User: The target is a MarR family transcriptional regulator.

Target sequence: MPPQGAPELLRLLQQFTVATDRYVDAVSDRTELHRTDLNALAVMAAAEREGQTVTPSSLRHALNLSSPATTALVDRLDRAGHVTRSRSNSDRRQVHLEMTDTARSTGASMFLPLAQAISPLIARLSPAELQTVTTFMRQAILATEQAGQQASDLQANGVIPEAPVTDRPLRE

Starting binder: SRYEELLERLIERAGEAEALPLYMFYAWLGYQAHRASGGGPPSPEELEAILEDAAEIALDVVEERRRRR

Advisor: All structures and binding outcomes here are computed predictions rather than measurements.

User: Following p.Met24Ile/p.Gln32Thr, how does the binder compare with the starting design?

Advisor: It is predicted to bind far worse. Originally, binder Met24 rests on target Phe111 and Ala115, and binder Gln32 hydrogen-bonds to target Arg35. The mutant has no reliable placement, so contacts cannot explain the drop. The starting design remains the incumbent.

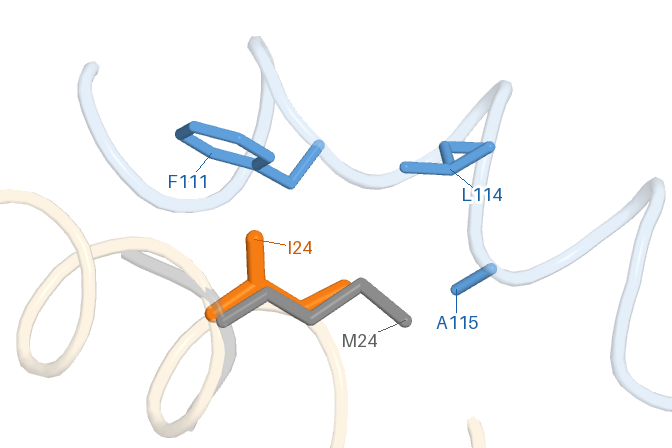
The p.Met24Ile swap overlaid on the earlier pose near target Phe111 and Ala115, with the old side chain gray, the new orange and target residues blue. Each close-up shows one of several predicted models, with close polar atoms joined by dashes; the text follows the consensus of the predictions, so the two can differ.

User: Would p.Ala36Ile leave it binding any differently?

Advisor: Yes, more strongly, by prediction. Binder Ala36, in helix 2, only grazes target Asn39, whereas isoleucine sits against Asn39, Val43 and Leu63. The larger hydrophobic side chain probably covers surface that alanine cannot reach. This mutant becomes the incumbent.

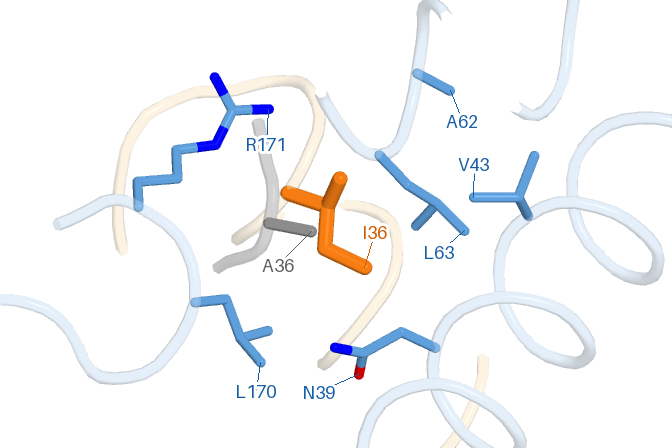
The p.Ala36Ile swap beside target Asn39, Val43 and Leu63.

User: Should I expect p.Phe25Trp/p.Ile57Leu to boost binding?

Advisor: No, expect a steep decline. Binder Trp25 adds target Leu41, Ala108 and Met110 but leaves Arg104, while binder Tyr26 loses its packing against target Met99 and Arg104. Binder position 57 still touches target Arg49. The bigger ring may unsettle its neighbour, though neither swap is tested alone.

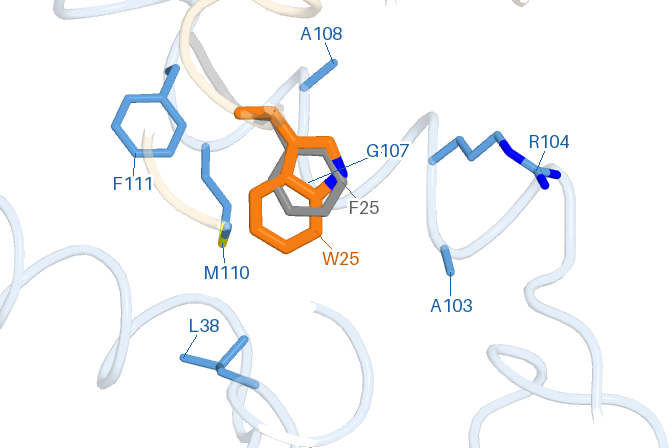
The p.Phe25Trp swap among target Arg104, Gly107, Met110 and Phe111.

User: How does p.Trp28Phe/p.Pro44Ala compare with the incumbent?

Advisor: It is predicted to bind better. Binder Phe28 keeps tryptophan's contacts with target Val24, Leu38 and Phe111, so a smaller ring seems sufficient. Binder Ala44 gives up target Ile141 but gains a backbone hydrogen bond to Glu145, plausibly through the amide hydrogen that proline lacks. Either swap could be responsible, and both carry forward.

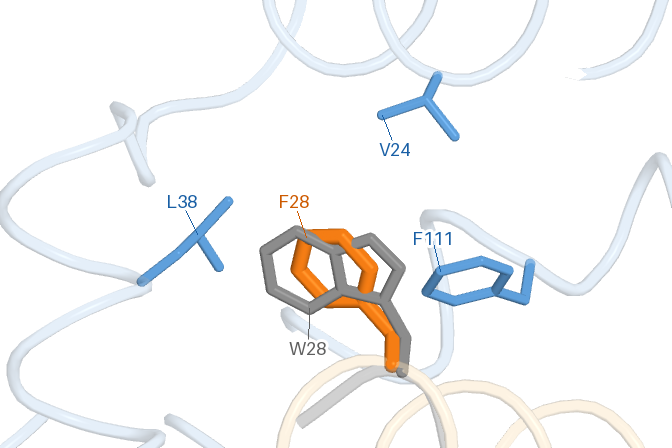
The p.Trp28Phe swap beside target Val24, Leu38 and Phe111.

User: Would p.Tyr23Ile/p.Met24Phe change binding?

Advisor: Yes, predicted binding is much weaker. Binder position 23 has no lasting target contact either way. Binder Phe24 adds target Leu114 to methionine's partners, while binder Phe25 loses target Arg104. These small shifts do not readily explain so large a fall.

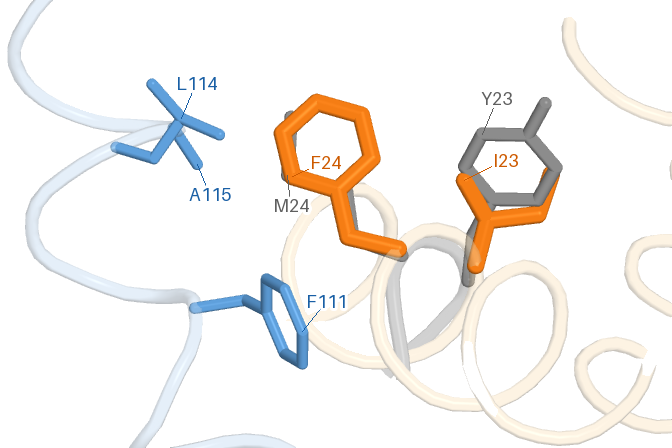
The p.Tyr23Ile/p.Met24Phe swaps with target Phe111, Leu114 and Ala115.

User: Should I expect a boost from p.Gln32Arg/p.Pro41Leu/p.Ile57Gln?

Advisor: Yes, a boost is predicted. Binder Arg32 keeps glutamine's hydrogen bond to target Asn39 and adds packing against Leu38 and Ala42. Binder Gln57 still touches target Arg49, and its amide hydrogen-bonds to Glu48 and the Ala45 backbone, which isoleucine's side chain cannot do. Binder loop position 41 stays out of steady contact. The added contacts probably help, though credit cannot be divided. All three swaps join the incumbent.

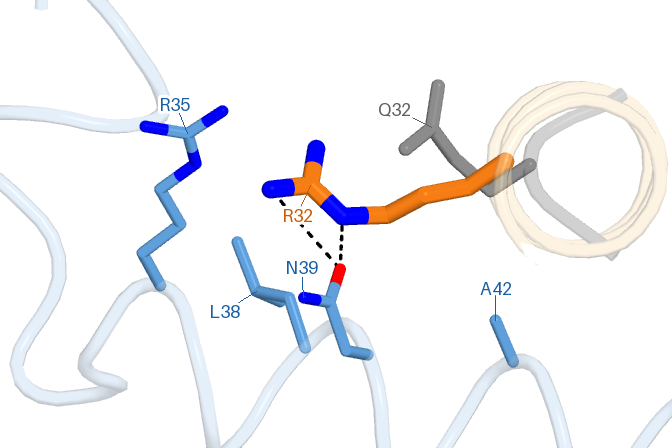
The p.Gln32Arg swap near target Leu38, Asn39 and Ala42.

User: Following p.Pro21Tyr/p.Asp53Tyr/p.Arg65Tyr, how does binding compare?

Advisor: It is modelled as far worse. In the incumbent, binder Pro21 nestles among target Ala108, Phe111, Leu112 and Ala115, while binder Asp53 and Arg65 form salt bridges with target Arg49 and Asp101 respectively. Tyrosines remove both charges and may crowd the proline's site, but the mutant's position is too uncertain to tell.

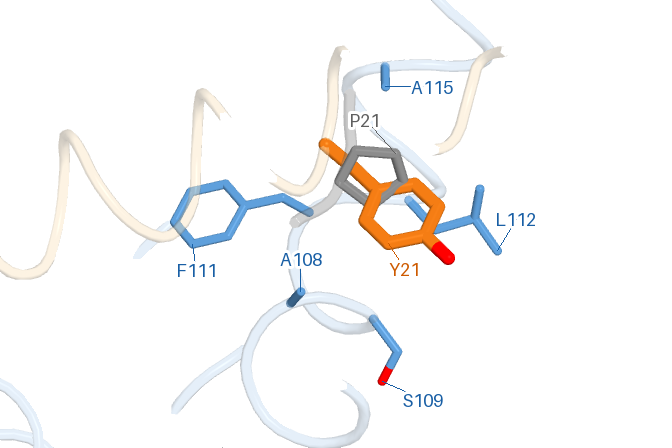
The p.Pro21Tyr swap among target Ala108, Phe111, Leu112 and Ala115.

User: Would p.Pro21Ala/p.Leu22Trp/p.Arg32Gln bind any differently?

Advisor: Yes, more weakly, the prediction says. Binder Ala21 loses target Ala108 and Ala115, and binder Gln32 keeps only the hydrogen bond to target Asn39. Binder Trp22 lies against target Arg104, Ser105 and Ala108, a surface leucine merely skims, but that apparently fails to offset the losses.

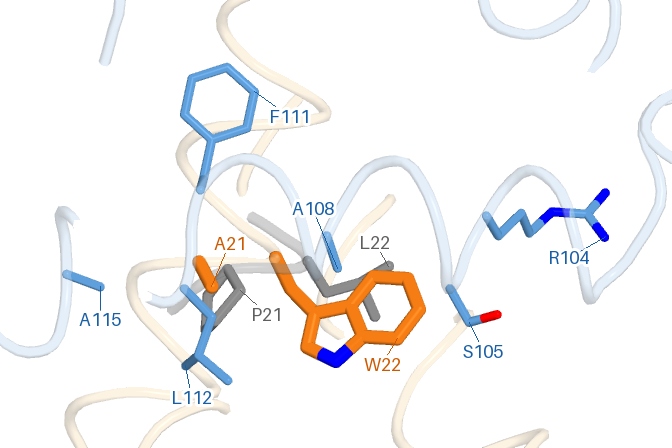
The p.Pro21Ala/p.Leu22Trp swaps near target Arg104, Ala108, Phe111 and Leu112.

User: Should p.Arg32Gln/p.Ile36Glu/p.Arg65Ala boost binding?

Advisor: No, expect a decline. Binder Gln32 hardly reaches the target. Binder Glu36 hydrogen-bonds to target Asn39 but loses hydrophobic Leu63, and binder Ala65 forfeits the salt bridge to target Asp101 and the hydrogen bond to Ser105. Any of these losses could contribute.

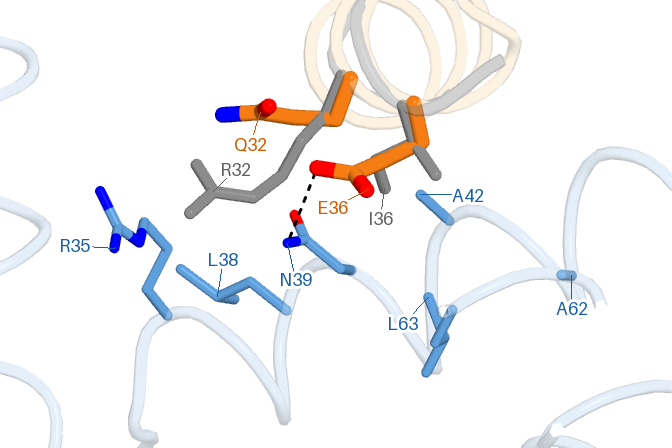
The p.Arg32Gln/p.Ile36Glu swaps near target Leu38, Asn39, Ala42 and Leu63.

User: With p.Glu16Leu/p.Tyr26Ser, how does the binder compare?

Advisor: It is predicted to bind far worse. Binder Tyr26 touches target Ala45, Met99 and Arg104 and hydrogen-bonds to Glu48 and Arg104. Serine keeps none of this, presumably being too short despite its hydroxyl. Binder Leu16 also trades a hydrogen bond with target Ser119 for simple packing, so the blame may be shared.

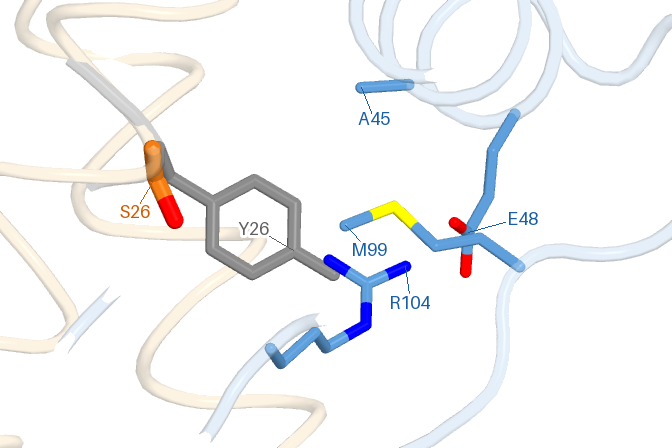
The p.Tyr26Ser swap among target Ala45, Glu48, Met99 and Arg104.

User: Would p.Leu29His/p.Val61Glu make a difference?

Advisor: Yes, computed binding is much weaker. Binder Leu29 occupies a hydrophobic patch of target Leu41, Ala42, Ala45 and Met99, and binder Val61 leans on target Arg104. Polar histidine probably suits that patch poorly, but no dependable complex emerges to show the new contacts.

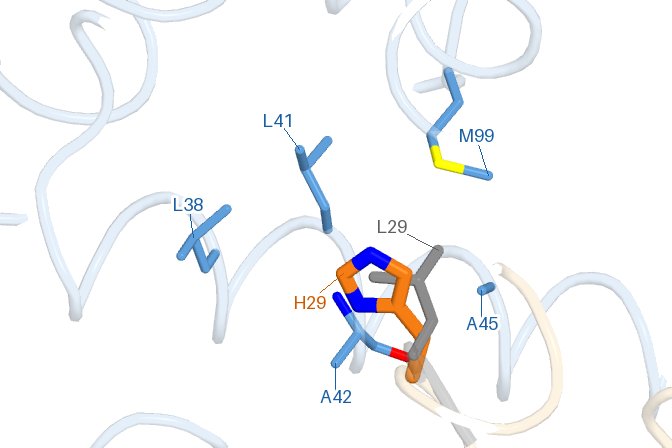
The p.Leu29His swap among target Leu41, Ala42, Ala45 and Met99.

User: Should I expect p.Pro21Met/p.Arg35Trp to help?

Advisor: No, expect a large decline. Binder Met21 loses target Ala115, and binder Tyr26 loses target Ala45, Glu48 and Met99. Binder position 35 makes no steady contact before or after. Replacing compact proline may shift helix 2, although an indirect effect of the tryptophan remains possible.

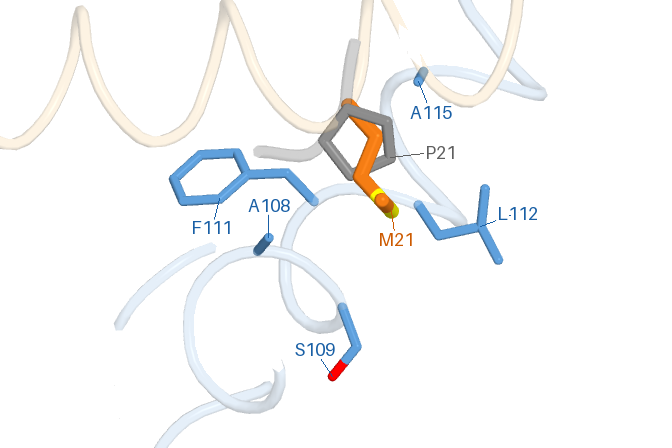
The p.Pro21Met swap beside target Ala108, Phe111, Leu112 and Ala115.

User: How does p.Pro21Met/p.Arg32Phe/p.Ser43Lys compare with the incumbent?

Advisor: Its predicted binding is far worse. It replaces the binder's well-packed Pro21, removes the side chain at position 32 that hydrogen-bonds to target Asn39, and alters a loop serine that just brushes target Glu145. The mutant cannot be placed with confidence, leaving the cause open.

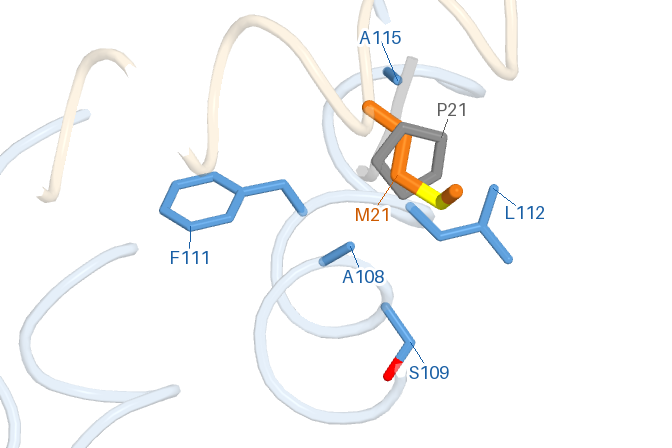
The p.Pro21Met swap with target Ala108, Ser109, Phe111 and Leu112.

User: Would p.Pro21Lys/p.Ile36Ala/p.Gln57Arg alter binding?

Advisor: Yes, it is expected to weaken greatly. No trustworthy pose results, so the reasons are conjecture. Lysine brings charge to proline's hydrophobic site, alanine undoes the earlier gain near target Leu63, and arginine replaces a hydrogen-bonding glutamine beside the like-charged target Arg49.

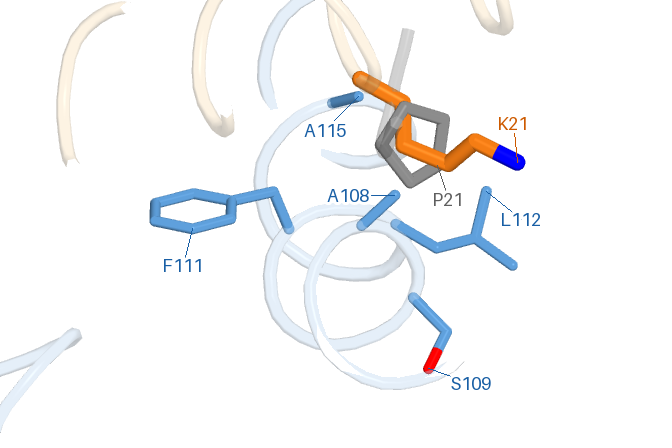
The p.Pro21Lys swap near target Ala108, Phe111, Leu112 and Ala115.

User: Should I expect p.Met24Trp/p.Arg68Asn to boost binding?

Advisor: No, expect essentially no change. Binder Trp24 keeps target Phe111 and Ala115 and adds Leu114, while binder Asn68 loses a salt bridge to target Asp101. The effects may cancel, or both may be small. Either way, bulk alone seems unlikely to explain the earlier Phe24 mutant. The incumbent stays.

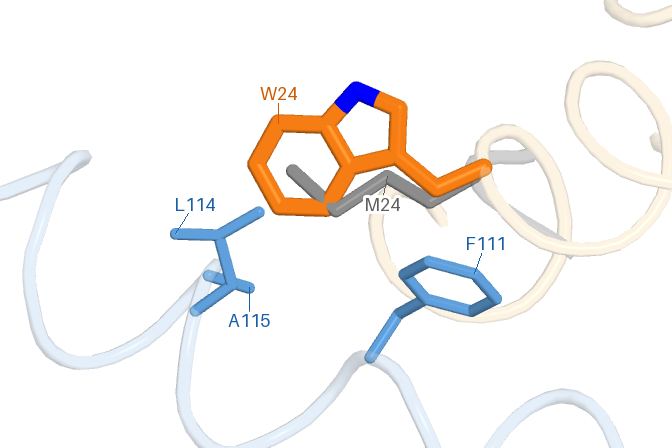
The p.Met24Trp swap beside target Phe111, Leu114 and Ala115.

User: Following p.Met24Ile/p.Ile36Val/p.Arg65His, how does binding compare?

Advisor: It is predicted to be worse. Binder Ile24 loses target Ala115, and binder Val36 loses target Leu63. Binder His65 hydrogen-bonds to target Asp101 in place of the salt bridge and drops Ser105. Shorter reach is a plausible common theme, though no single swap is isolated.

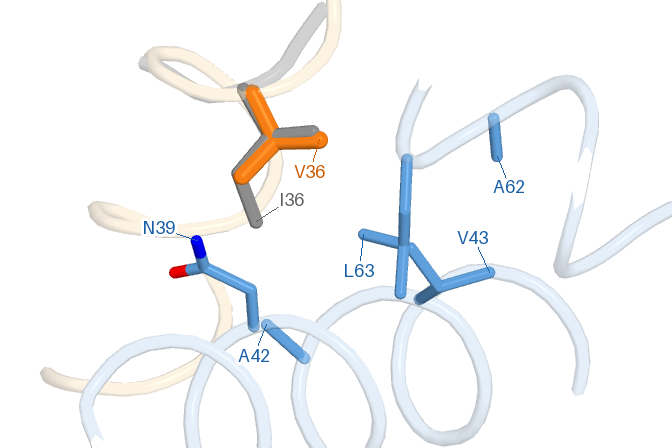
The p.Ile36Val swap near target Asn39, Val43 and Leu63.

User: Would p.Tyr26Arg/p.Ala44Arg bind any differently?

Advisor: Yes, more weakly, as modelled. Binder Arg26 forms a salt bridge with target Glu48, but loses tyrosine's packing and sits near positively charged target Arg104. Binder Arg44 keeps the backbone bond to target Glu145, adding a salt bridge there and contact with Leu142. The new charge pairs apparently cannot make up for the ring.

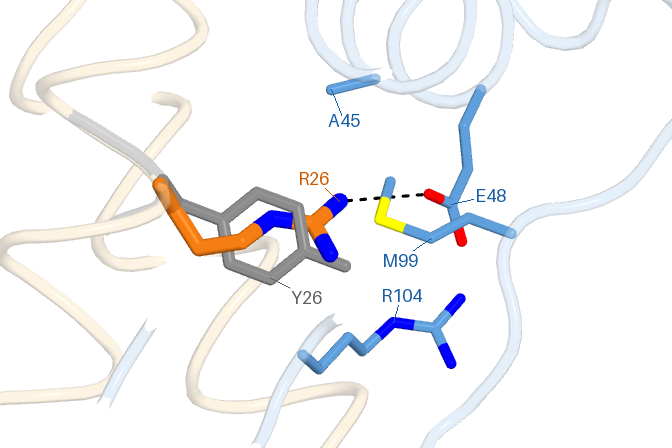
The p.Tyr26Arg swap among target Ala45, Glu48, Met99 and Arg104.

User: Should I expect a boost from p.Asp53Gln?

Advisor: No, expect about the same binding. Binder Gln53 still lies against target Arg49, with a hydrogen bond replacing aspartate's salt bridge. This suggests the charge is dispensable when a polar contact remains. The incumbent keeps Asp53.

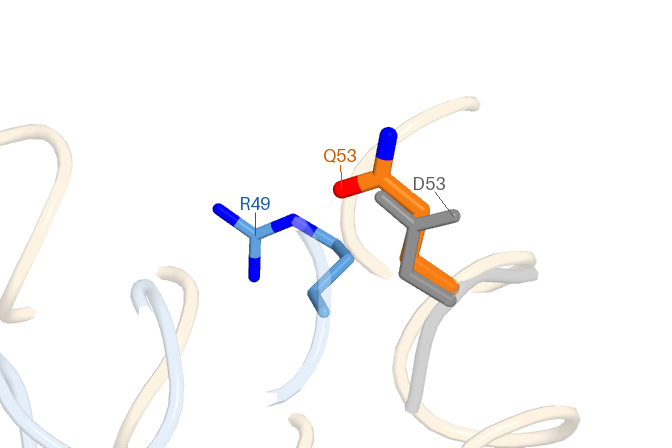
The p.Asp53Gln swap beside target Arg49.

User: Which design is best overall?

Advisor: The incumbent carrying p.Trp28Phe/p.Gln32Arg/p.Ala36Ile/p.Pro41Leu/p.Pro44Ala/p.Ile57Gln, which is predicted to bind far better than the start, with a confidently modelled interface.

Final binder: SRYEELLERLIERAGEAEALPLYMFYAFLGYRAHRISGGGLPSAEELEAILEDAAEQALDVVEERRRRR

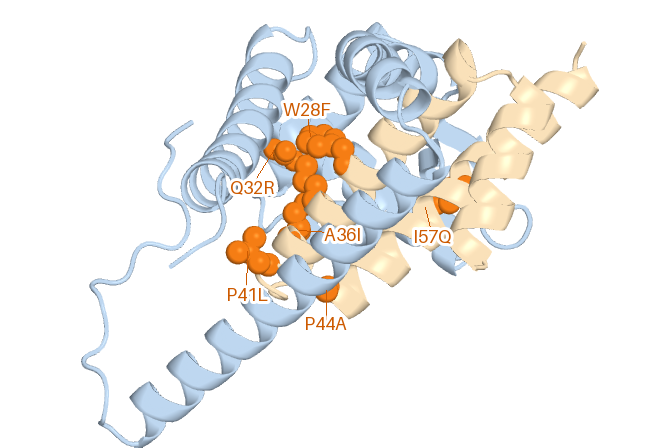
The whole final complex, with the target pale blue, the binder pale orange and side chains that differ from the start as orange spheres.

User: What does this target want from a binder?

Advisor: The predictions favor a largely hydrophobic face on binder helix 2. Compact Pro21, Met24 and the rings of Phe25 and Phe28 gather around target Phe111. Binder Tyr26 combines packing with hydrogen bonds to target Glu48 and Arg104, and binder Leu29 covers the patch around target Ala42 and Met99. Binder Ile36, the only gain traced to a single swap, is long enough to reach target Leu63.

Around that face, they favor polar partners: binder Arg32 for target Asn39, binder Gln57 for target Glu48, binder Arg65 for target Asp101, and the binder backbone at position 44 for target Glu145. Binder position 53 accepts aspartate or glutamine, and position 24 appears to tolerate tryptophan.

They disfavor replacing binder Pro21 or Tyr26, enlarging Phe25, making Leu29 polar, and shortening or charging Ile36, although these warnings rest mostly on mutants with several swaps. Extra contacts elsewhere seem a poor trade for disturbing this core.